Biochemist: A loop aspartate, set between a cysteine and a serine, stands out in this site on a Knr4/Smi1-like domain-containing protein from Bacillota.

The target sequence is: MSFNLMSLQAMEKSKGYFQNRNALLTEFPEYFTDEDIEEMKDERIKPYLFNKKWIPFAEYCDSCFLMLDFDPAKEGKEGQIICYIHDPDEVIYAAESLTKLIEGIMEEIE

The starting antibody Fv is: VH: EVQLQQSGAELVKPGASVKLSCTASGFDIYDAYIHWVKQRPEQGLEWIGRIVAALGTIKYDPKFQGKATITADTSSNSAYLQLSSLTSEDTAVYYCSREIGFEGLAYWGQGTLVTVSA VL: DIQMTQSPSSLSASLGGKVTITCKASQDVLLDLAWYQHKPGKGPRLLIHYASTLAPGIPSRFSGSGSGRDYSFSISNLEPEDIATYYCLQLIRGLTFGGGTKLEIK

Modelled complex:
Amino acid sequence: MSFNLMSLQAMEKSKGYFQNRNALLTEFPEYFTDEDIEEMKDERIKPYLFNKKWIPFAEYCDSCFLMLDFDPAKEGKEGQIICYIHDPDEVIYAAESLTKLIEGIMEEIE
Amino acid sequence: EVQLQQSGAELVKPGASVKLSCTASGFDIYDAYIHWVKQRPEQGLEWIGRIVAALGTIKYDPKFQGKATITADTSSNSAYLQLSSLTSEDTAVYYCSREIGFEGLAYWGQGTLVTVSA
Amino acid sequence: DIQMTQSPSSLSASLGGKVTITCKASQDVLLDLAWYQHKPGKGPRLLIHYASTLAPGIPSRFSGSGSGRDYSFSISNLEPEDIATYYCLQLIRGLTFGGGTKLEIK
């Protein structure tokens, strides 16, 4: 696994994409059925597609972004790392913190 | 410099198969979203599908299910489009393209002409 | 699947003029819409992404706008090199091109 840190300019651009408004998955019934939302459920991540407190900071692959999550769900922690994956448009849990993400990467290199 | 270099023109008979290549330079195809697009003169542009090797995912437009097979080979830094059971409807220029974040299909190969002729 | 209805299918306009092309999506594409220029013998060229953002190196006489299901693209101060076919593309769920608009200069 590898990722590239974003420049400040790239972060501003991604911010306009993810942080424009808070938008729940339920606001897009043409894209997400109730079954889809239930399957995507993670007790650490609030069920948004876009959230103003999600801070993109790195690219994981061409259309995948790592984000700091400052609006976690009940079982999550502030500053946890979540990943946006374009097509099929998922937000998934990556690590409880940047430090833990890096530690996990270093262990895989070994 | 980011580039996508596609294989040369193909002249093939109906019923045959053809495999087109798209070789990346300046980036690692493993991490890329690589798309294939069909262009017929009077039909415009049609999306065929895409592959993301890092995610292990391939997606096709329903119109190309069973017609197209998209693969990638990270050792040669290349993506491939195989078209089966060729007909005159498959005569077209085929493009590979790299999607970049929310910027869309930003980089394109030069295209490969496939001509299906009896 | 998302359908993209692009209008008009062809345009004829004078040098120095302005043209406007529209795309209507069958459902909300959440601003994830791009505009491409395509000339024979060349790959498509990205002009605008995310509805209104100019791609690098694209002159400001190209513009885009819209939201939801309804998007517009305009070229002002038309030049001879603008003779091409133009396409919209939605990228939110799969990819769907509009039917294209051939631009001719009279």

How do the two meet?

Structural biologist: That aspartate, target D62, touches heavy-chain CDR-H1 and CDR-H3, while the light chain gathers around target Y31. Numbering runs sequentially along each chain rather than by an antibody scheme. Every structure and every effect on binding here comes from computation, not experiment.

Biochemist: Tell me whether heavy-chain Y33E together with E103L improves affinity.

Structural biologist: No, predicted affinity drops sharply. Heavy-chain Y33 in CDR-H1 lies against target D62, S63, C64 and H86, and heavy-chain E103 in CDR-H3 forms a salt bridge with target K13. This candidate cannot be placed reliably, so its contacts are unknown, and neither substitution can be blamed alone. The starting design remains the current lead.

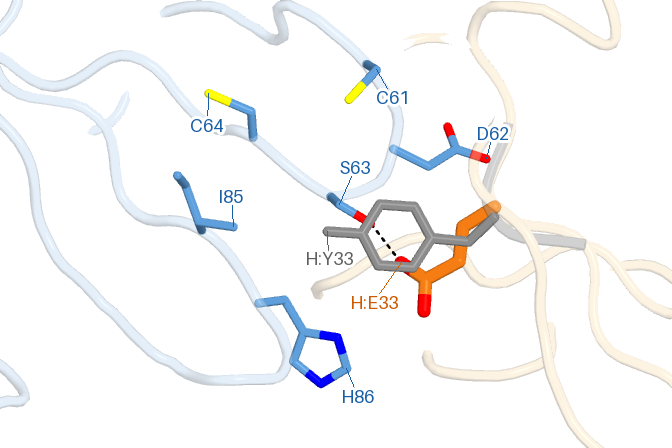
Heavy-chain Y33E near target D62, S63 and H86, with the old side chain gray, the new one orange and target residues blue. Only one of the repeated predictions is pictured each time, with dashes for its possible hydrogen bonds; the text counts only contacts that most of the models share.

Biochemist: Say whether heavy-chain D31H with Y33R raises binding.

Structural biologist: It does in the prediction, and both carry forward. In CDR-H1, heavy-chain H31 rests on target Y60 and C61, replacing a backbone hydrogen bond to D62. Heavy-chain R33 gives up the tyrosine's broad packing but hydrogen-bonds to target S63 and forms a salt bridge with D87. A positive charge plausibly suits this acidic patch, though the two effects cannot be separated.

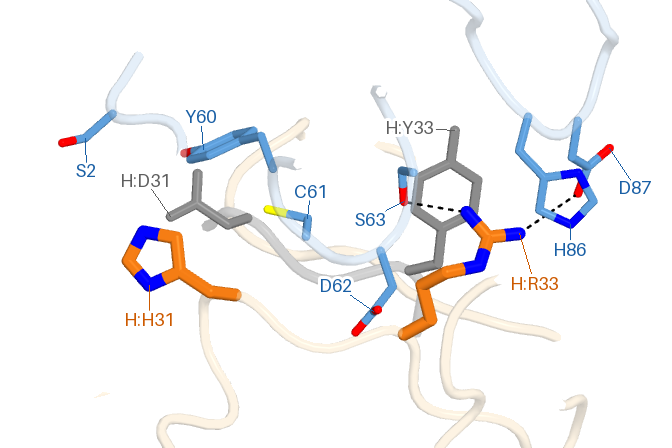
Heavy-chain D31H and Y33R with target Y60, C61, D62, S63 and D87.

Biochemist: Does the heavy-chain F102V candidate represent an improvement in binding?

Structural biologist: No, a predicted regression. This CDR-H3 phenylalanine touches target S14, Y17, F18 and F65, whereas valine reaches only Y17 and F65. Neighbouring heavy-chain G101 also loses its backbone hydrogen bond to target D62, so the cost may come from a beta-branched residue disturbing the loop.

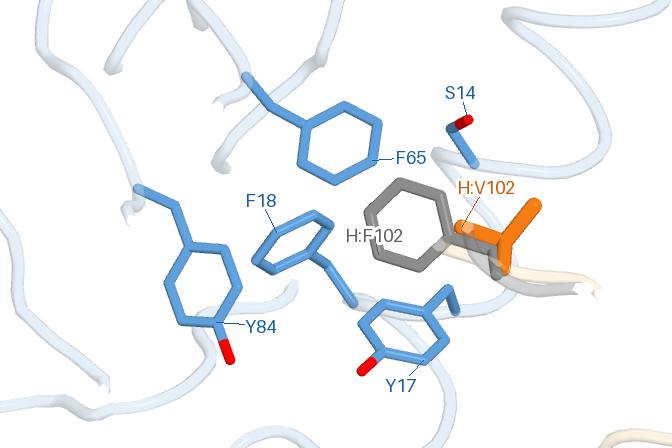
Heavy-chain F102V with target S14, Y17, F18 and F65.

Biochemist: True or false: heavy-chain G101I makes the antibody a weaker binder.

Structural biologist: False, it is predicted to bind more strongly, and becomes the current lead. Glycine offers only a backbone hydrogen bond to target D62. Isoleucine extends from CDR-H3 onto target D62, F65 and H86, probably filling space that glycine leaves empty.

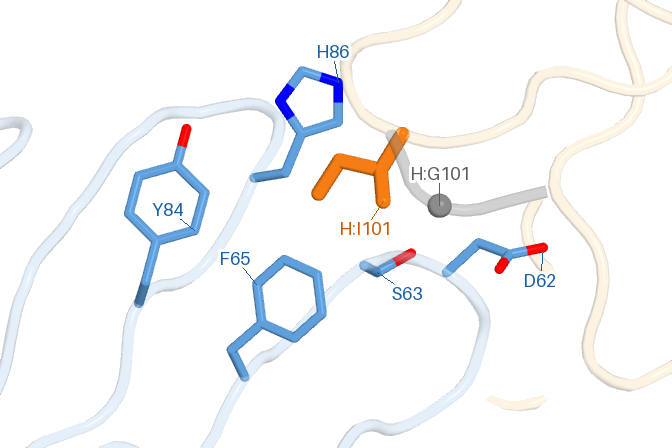
Heavy-chain G101I with target D62, F65 and H86.

Biochemist: Can you tell me whether heavy-chain F102G improves affinity?

Structural biologist: No, computed affinity is steady, so the phenylalanine stays. Its contacts with target Y17, F18, R21, F65 and Y84 shrink to a graze of Y17, which makes the result surprising. Heavy-chain I101, absent from the valine candidate, now reaches target Y17 and may compensate.

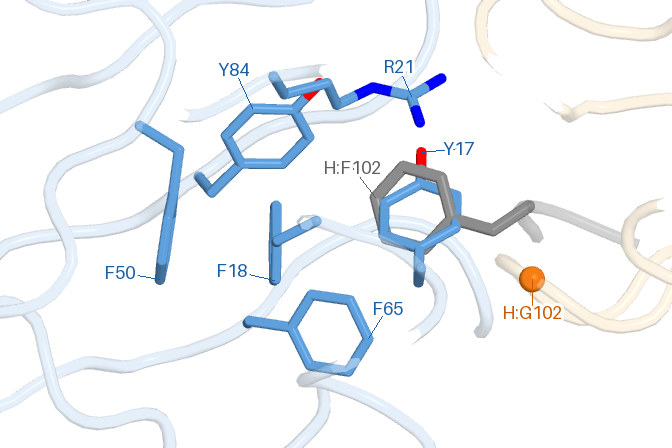
Heavy-chain F102G with target Y17, F18, R21, F65 and Y84.

Biochemist: Say whether light-chain R93V raises binding.

Structural biologist: It doesn't; it lowers predicted binding. The CDR-L3 arginine lies along target Y31 and hydrogen-bonds to its backbone. Valine touches target F28 and Y31, but its side chain cannot donate that bond. The pose also shifts and light-chain Q27 and D28 let go of target E30, so the cost may be spread across several positions.

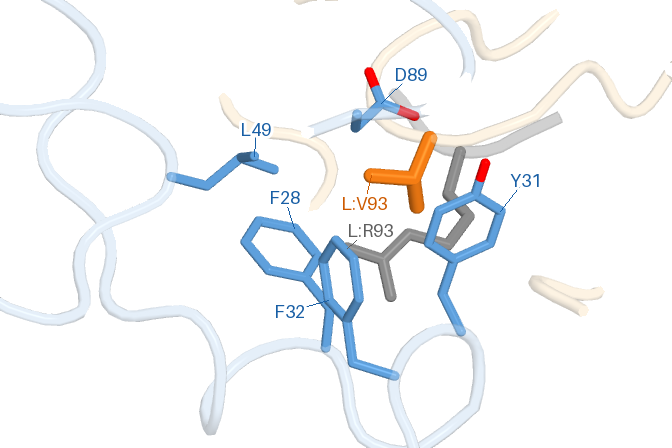
Light-chain R93V with target F28 and Y31, the old binder laid onto the new pose.

Biochemist: Is the heavy-chain F102W candidate an improvement?

Structural biologist: No; modelled binding is neither better nor worse. Tryptophan keeps target Y17, F18 and F65, adds S14, and leaves R21 and Y84. The larger ring seems to exchange contacts without net benefit, and the current lead stands.

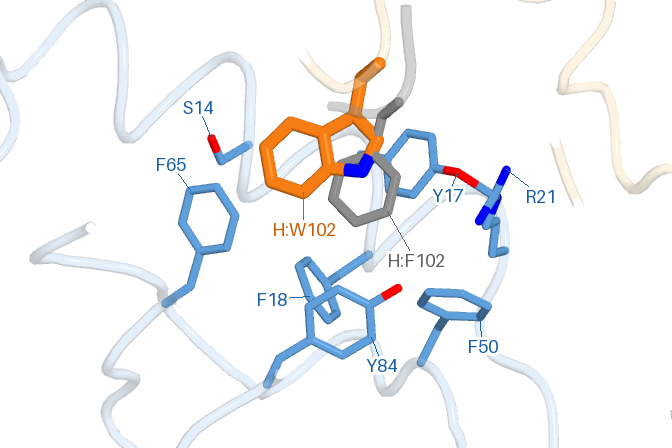
Heavy-chain F102W with target S14, Y17, F18 and F65.

Biochemist: True or false: heavy-chain F102L weakens binding.

Structural biologist: False; predicted binding barely shifts, and leucine is not adopted. It covers the same target residues as phenylalanine, adding F50 and a backbone hydrogen bond to R21. With glycine, tryptophan and leucine all tolerated, neither size nor aromaticity appears decisive here, and lost packing alone does not explain valine.

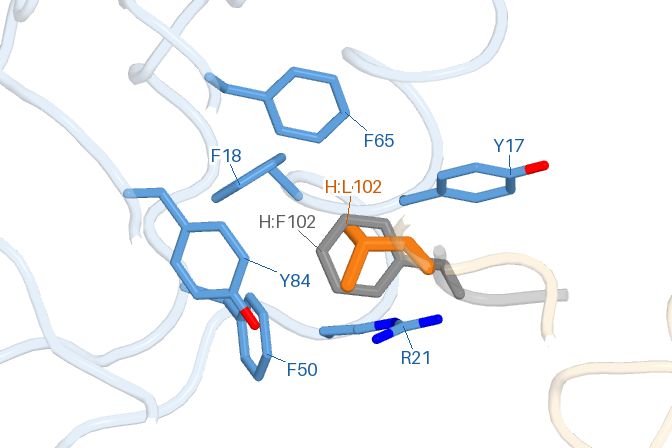
Heavy-chain F102L with target Y17, F18, R21, F50, F65 and Y84.

Biochemist: Tell me whether heavy-chain L55V improves affinity.

Structural biologist: No, expected affinity drops. This CDR-H2 leucine spans target Y60 and C61, while valine keeps only C61. The shorter side chain apparently lacks the reach to cover the tyrosine ring.

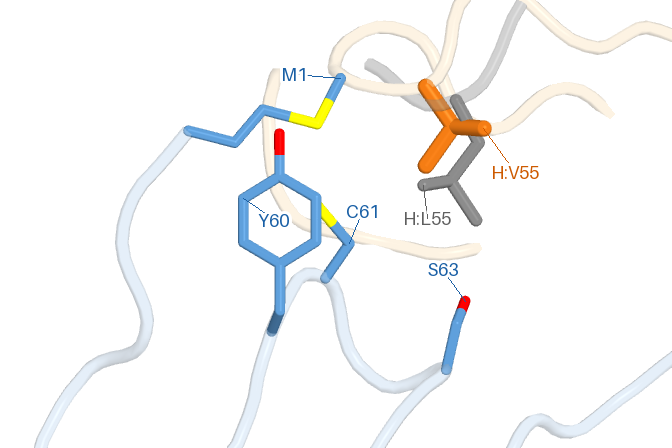
Heavy-chain L55V with target Y60 and C61.

Biochemist: Say whether heavy-chain R33H raises binding.

Structural biologist: It doesn't; it lowers computed binding greatly. Histidine sits against target D62, S63, H86 and D87, but arginine's hydrogen bond to S63 and salt bridge with D87 are gone. Histidine is shorter and mostly neutral, which suggests that mere contact cannot replace those polar interactions.

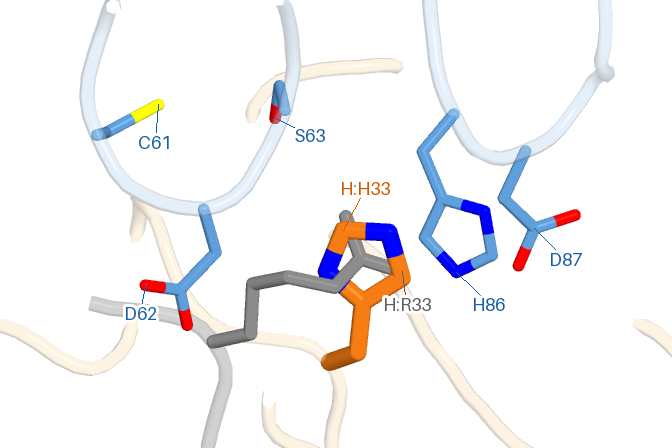
Heavy-chain R33H with target D62, S63, H86 and D87.

Biochemist: Does heavy-chain R33Q represent an improvement in binding?

Structural biologist: No, a large predicted regression. Glutamine can form hydrogen bonds but has no charge to pair with target D87. No dependable bound arrangement emerges, so I can only infer that the missing charge and reach matter. The current lead keeps arginine.

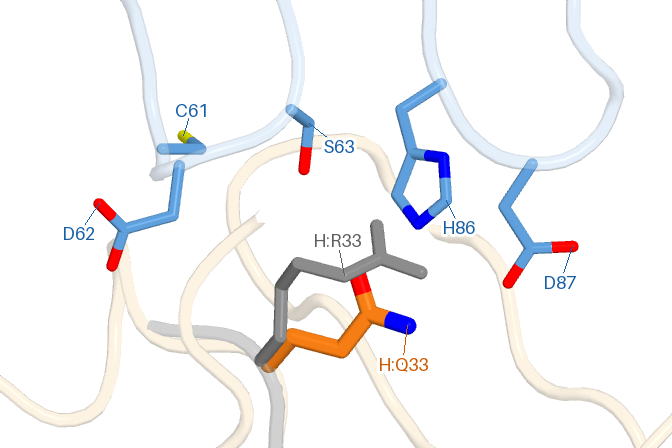
Heavy-chain R33Q laid onto the earlier design's pose, with target D62, S63 and D87.

Biochemist: True or false: light-chain L30Y makes the antibody a weaker binder.

Structural biologist: False, modelled binding strengthens, and the substitution joins the current lead. The CDR-L1 leucine touches target F28 and Y31. Tyrosine lies along target F28, P29 and E30 and hydrogen-bonds to the E30 backbone. A ring with a polar tip seems to suit a loop offering both nonpolar surface and exposed backbone, even though light-chain Q27 and D28 give up some contact.

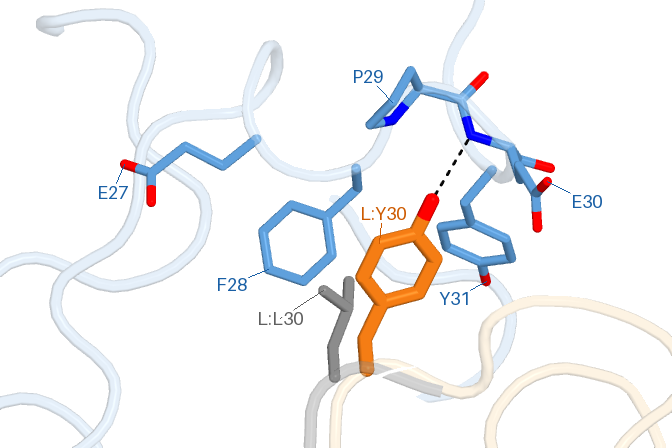
Light-chain L30Y with target F28, P29, E30 and Y31.

Biochemist: Can you tell me whether heavy-chain E103Y improves affinity?

Structural biologist: No, predicted affinity falls steeply. In the current lead, the glutamate forms a salt bridge with target K13, and both hydrogen-bonds to and rests against Y17. Tyrosine only brushes K13. A bulky neutral ring is probably a poor stand-in for a carboxylate serving both partners.

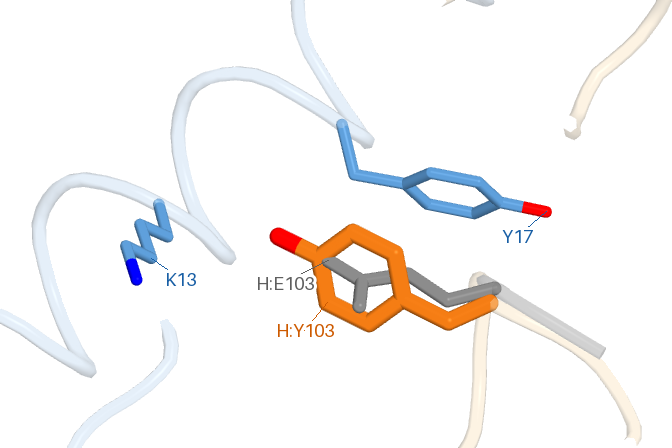
Heavy-chain E103Y with target K13 and Y17.

Biochemist: Say whether heavy-chain E103D with light-chain Y50H raises binding.

Structural biologist: It doesn't; the pair lowers expected binding. The shorter aspartate keeps the salt bridge with target K13 but loses Y17. In CDR-L2, histidine retains the tyrosine's contact with target R21 and adds Y17. Light-chain Y30 also comes away from target P29 and E30. Reduced reach may contribute, but neither substitution is tested alone.

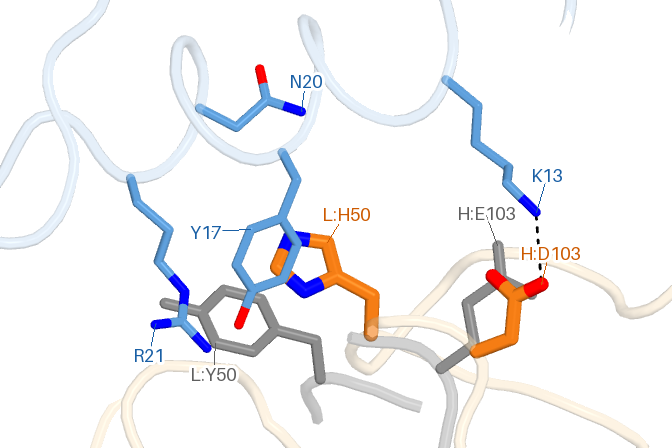
Heavy-chain E103D and light-chain Y50H with target K13, Y17 and R21.

Biochemist: Is the heavy-chain I101F candidate an improvement?

Structural biologist: No, a computed regression. Phenylalanine keeps most of isoleucine's contacts, trading target S63 for Y17. Nearby, however, heavy-chain E99 loses its hydrogen bond to target H86, and heavy-chain F102 leaves target R21 and F50. The ring may be too bulky to fit without displacing its neighbours.

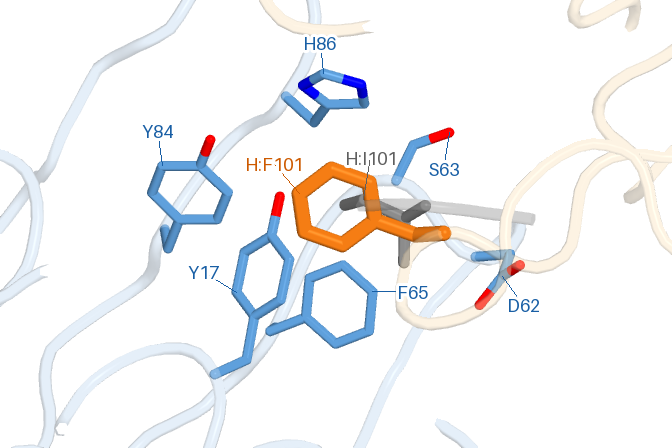
Heavy-chain I101F with target Y17, D62, S63, F65, Y84 and H86.

Biochemist: True or false: light-chain Y50K weakens binding.

Structural biologist: True, it is predicted to be much weaker. The tyrosine rests against target R21, whereas lysine merely skims G16, Y17 and N20. A positive charge near that arginine is plausibly unfavorable. Heavy-chain E99 also loses its bond to target H86, and a new salt bridge between light-chain D32 and target R21 does not make up the difference.

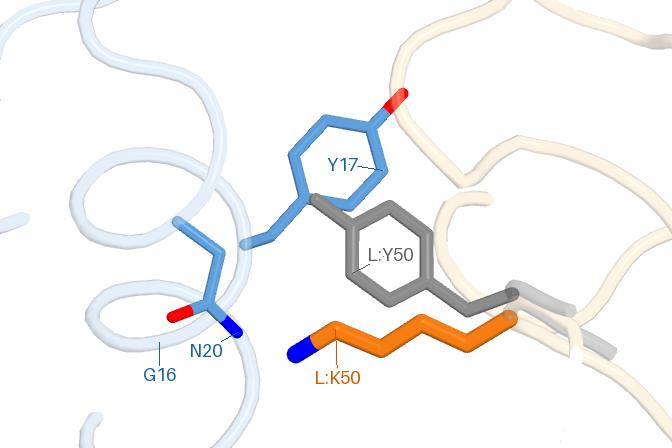
Light-chain Y50K with target G16, Y17 and N20, the old binder laid onto the new pose.

Biochemist: Which design comes out best overall?

Structural biologist: The one carrying heavy-chain D31H, Y33R and G101I with light-chain L30Y. Its predicted binding is far better than the starting design's, and its interface is modelled with confidence.

Its sequence is: VH: EVQLQQSGAELVKPGASVKLSCTASGFDIYHARIHWVKQRPEQGLEWIGRIVAALGTIKYDPKFQGKATITADTSSNSAYLQLSSLTSEDTAVYYCSREIIFEGLAYWGQGTLVTVSA VL: DIQMTQSPSSLSASLGGKVTITCKASQDVYLDLAWYQHKPGKGPRLLIHYASTLAPGIPSRFSGSGSGRDYSFSISNLEPEDIATYYCLQLIRGLTFGGGTKLEIK

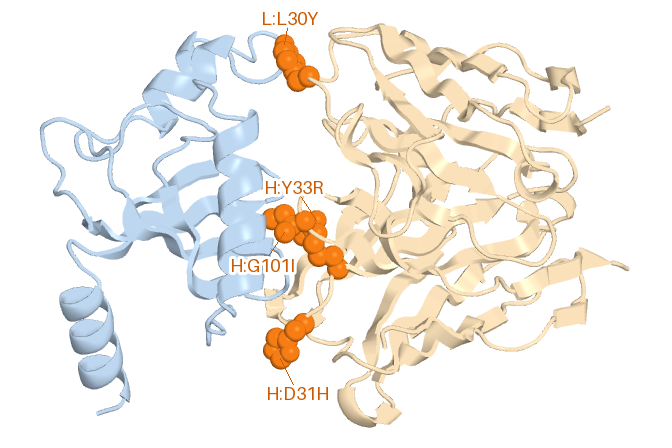
The whole final complex, with the target pale blue, the binder pale orange and side chains that differ from the start as orange spheres.

Biochemist: So what does this target want from a binder?

Structural biologist: The predictions favor long, complementary charged side chains: heavy-chain R33 reaching target S63 and D87, and heavy-chain E103 reaching target K13 and Y17. They also favor well-fitted packing, with heavy-chain I101 against target F65, Y84 and H86, and heavy-chain L55 across target Y60 and C61. Heavy-chain H31 shares that last patch, though its own contribution is unresolved. Light-chain Y30 and R93 supply hydrogen bonds to the backbone of target E30, and light-chain Y50 offers a neutral ring to target R21.

They argue against removing the charge at heavy-chain 33 or 103, shortening heavy-chain 55 or light-chain 93 to valine, enlarging heavy-chain 101 to phenylalanine, or placing lysine at light-chain 50. Heavy-chain 102, for all its contacts, accepts very different side chains without predicted gain, and of those tried only valine is one to avoid.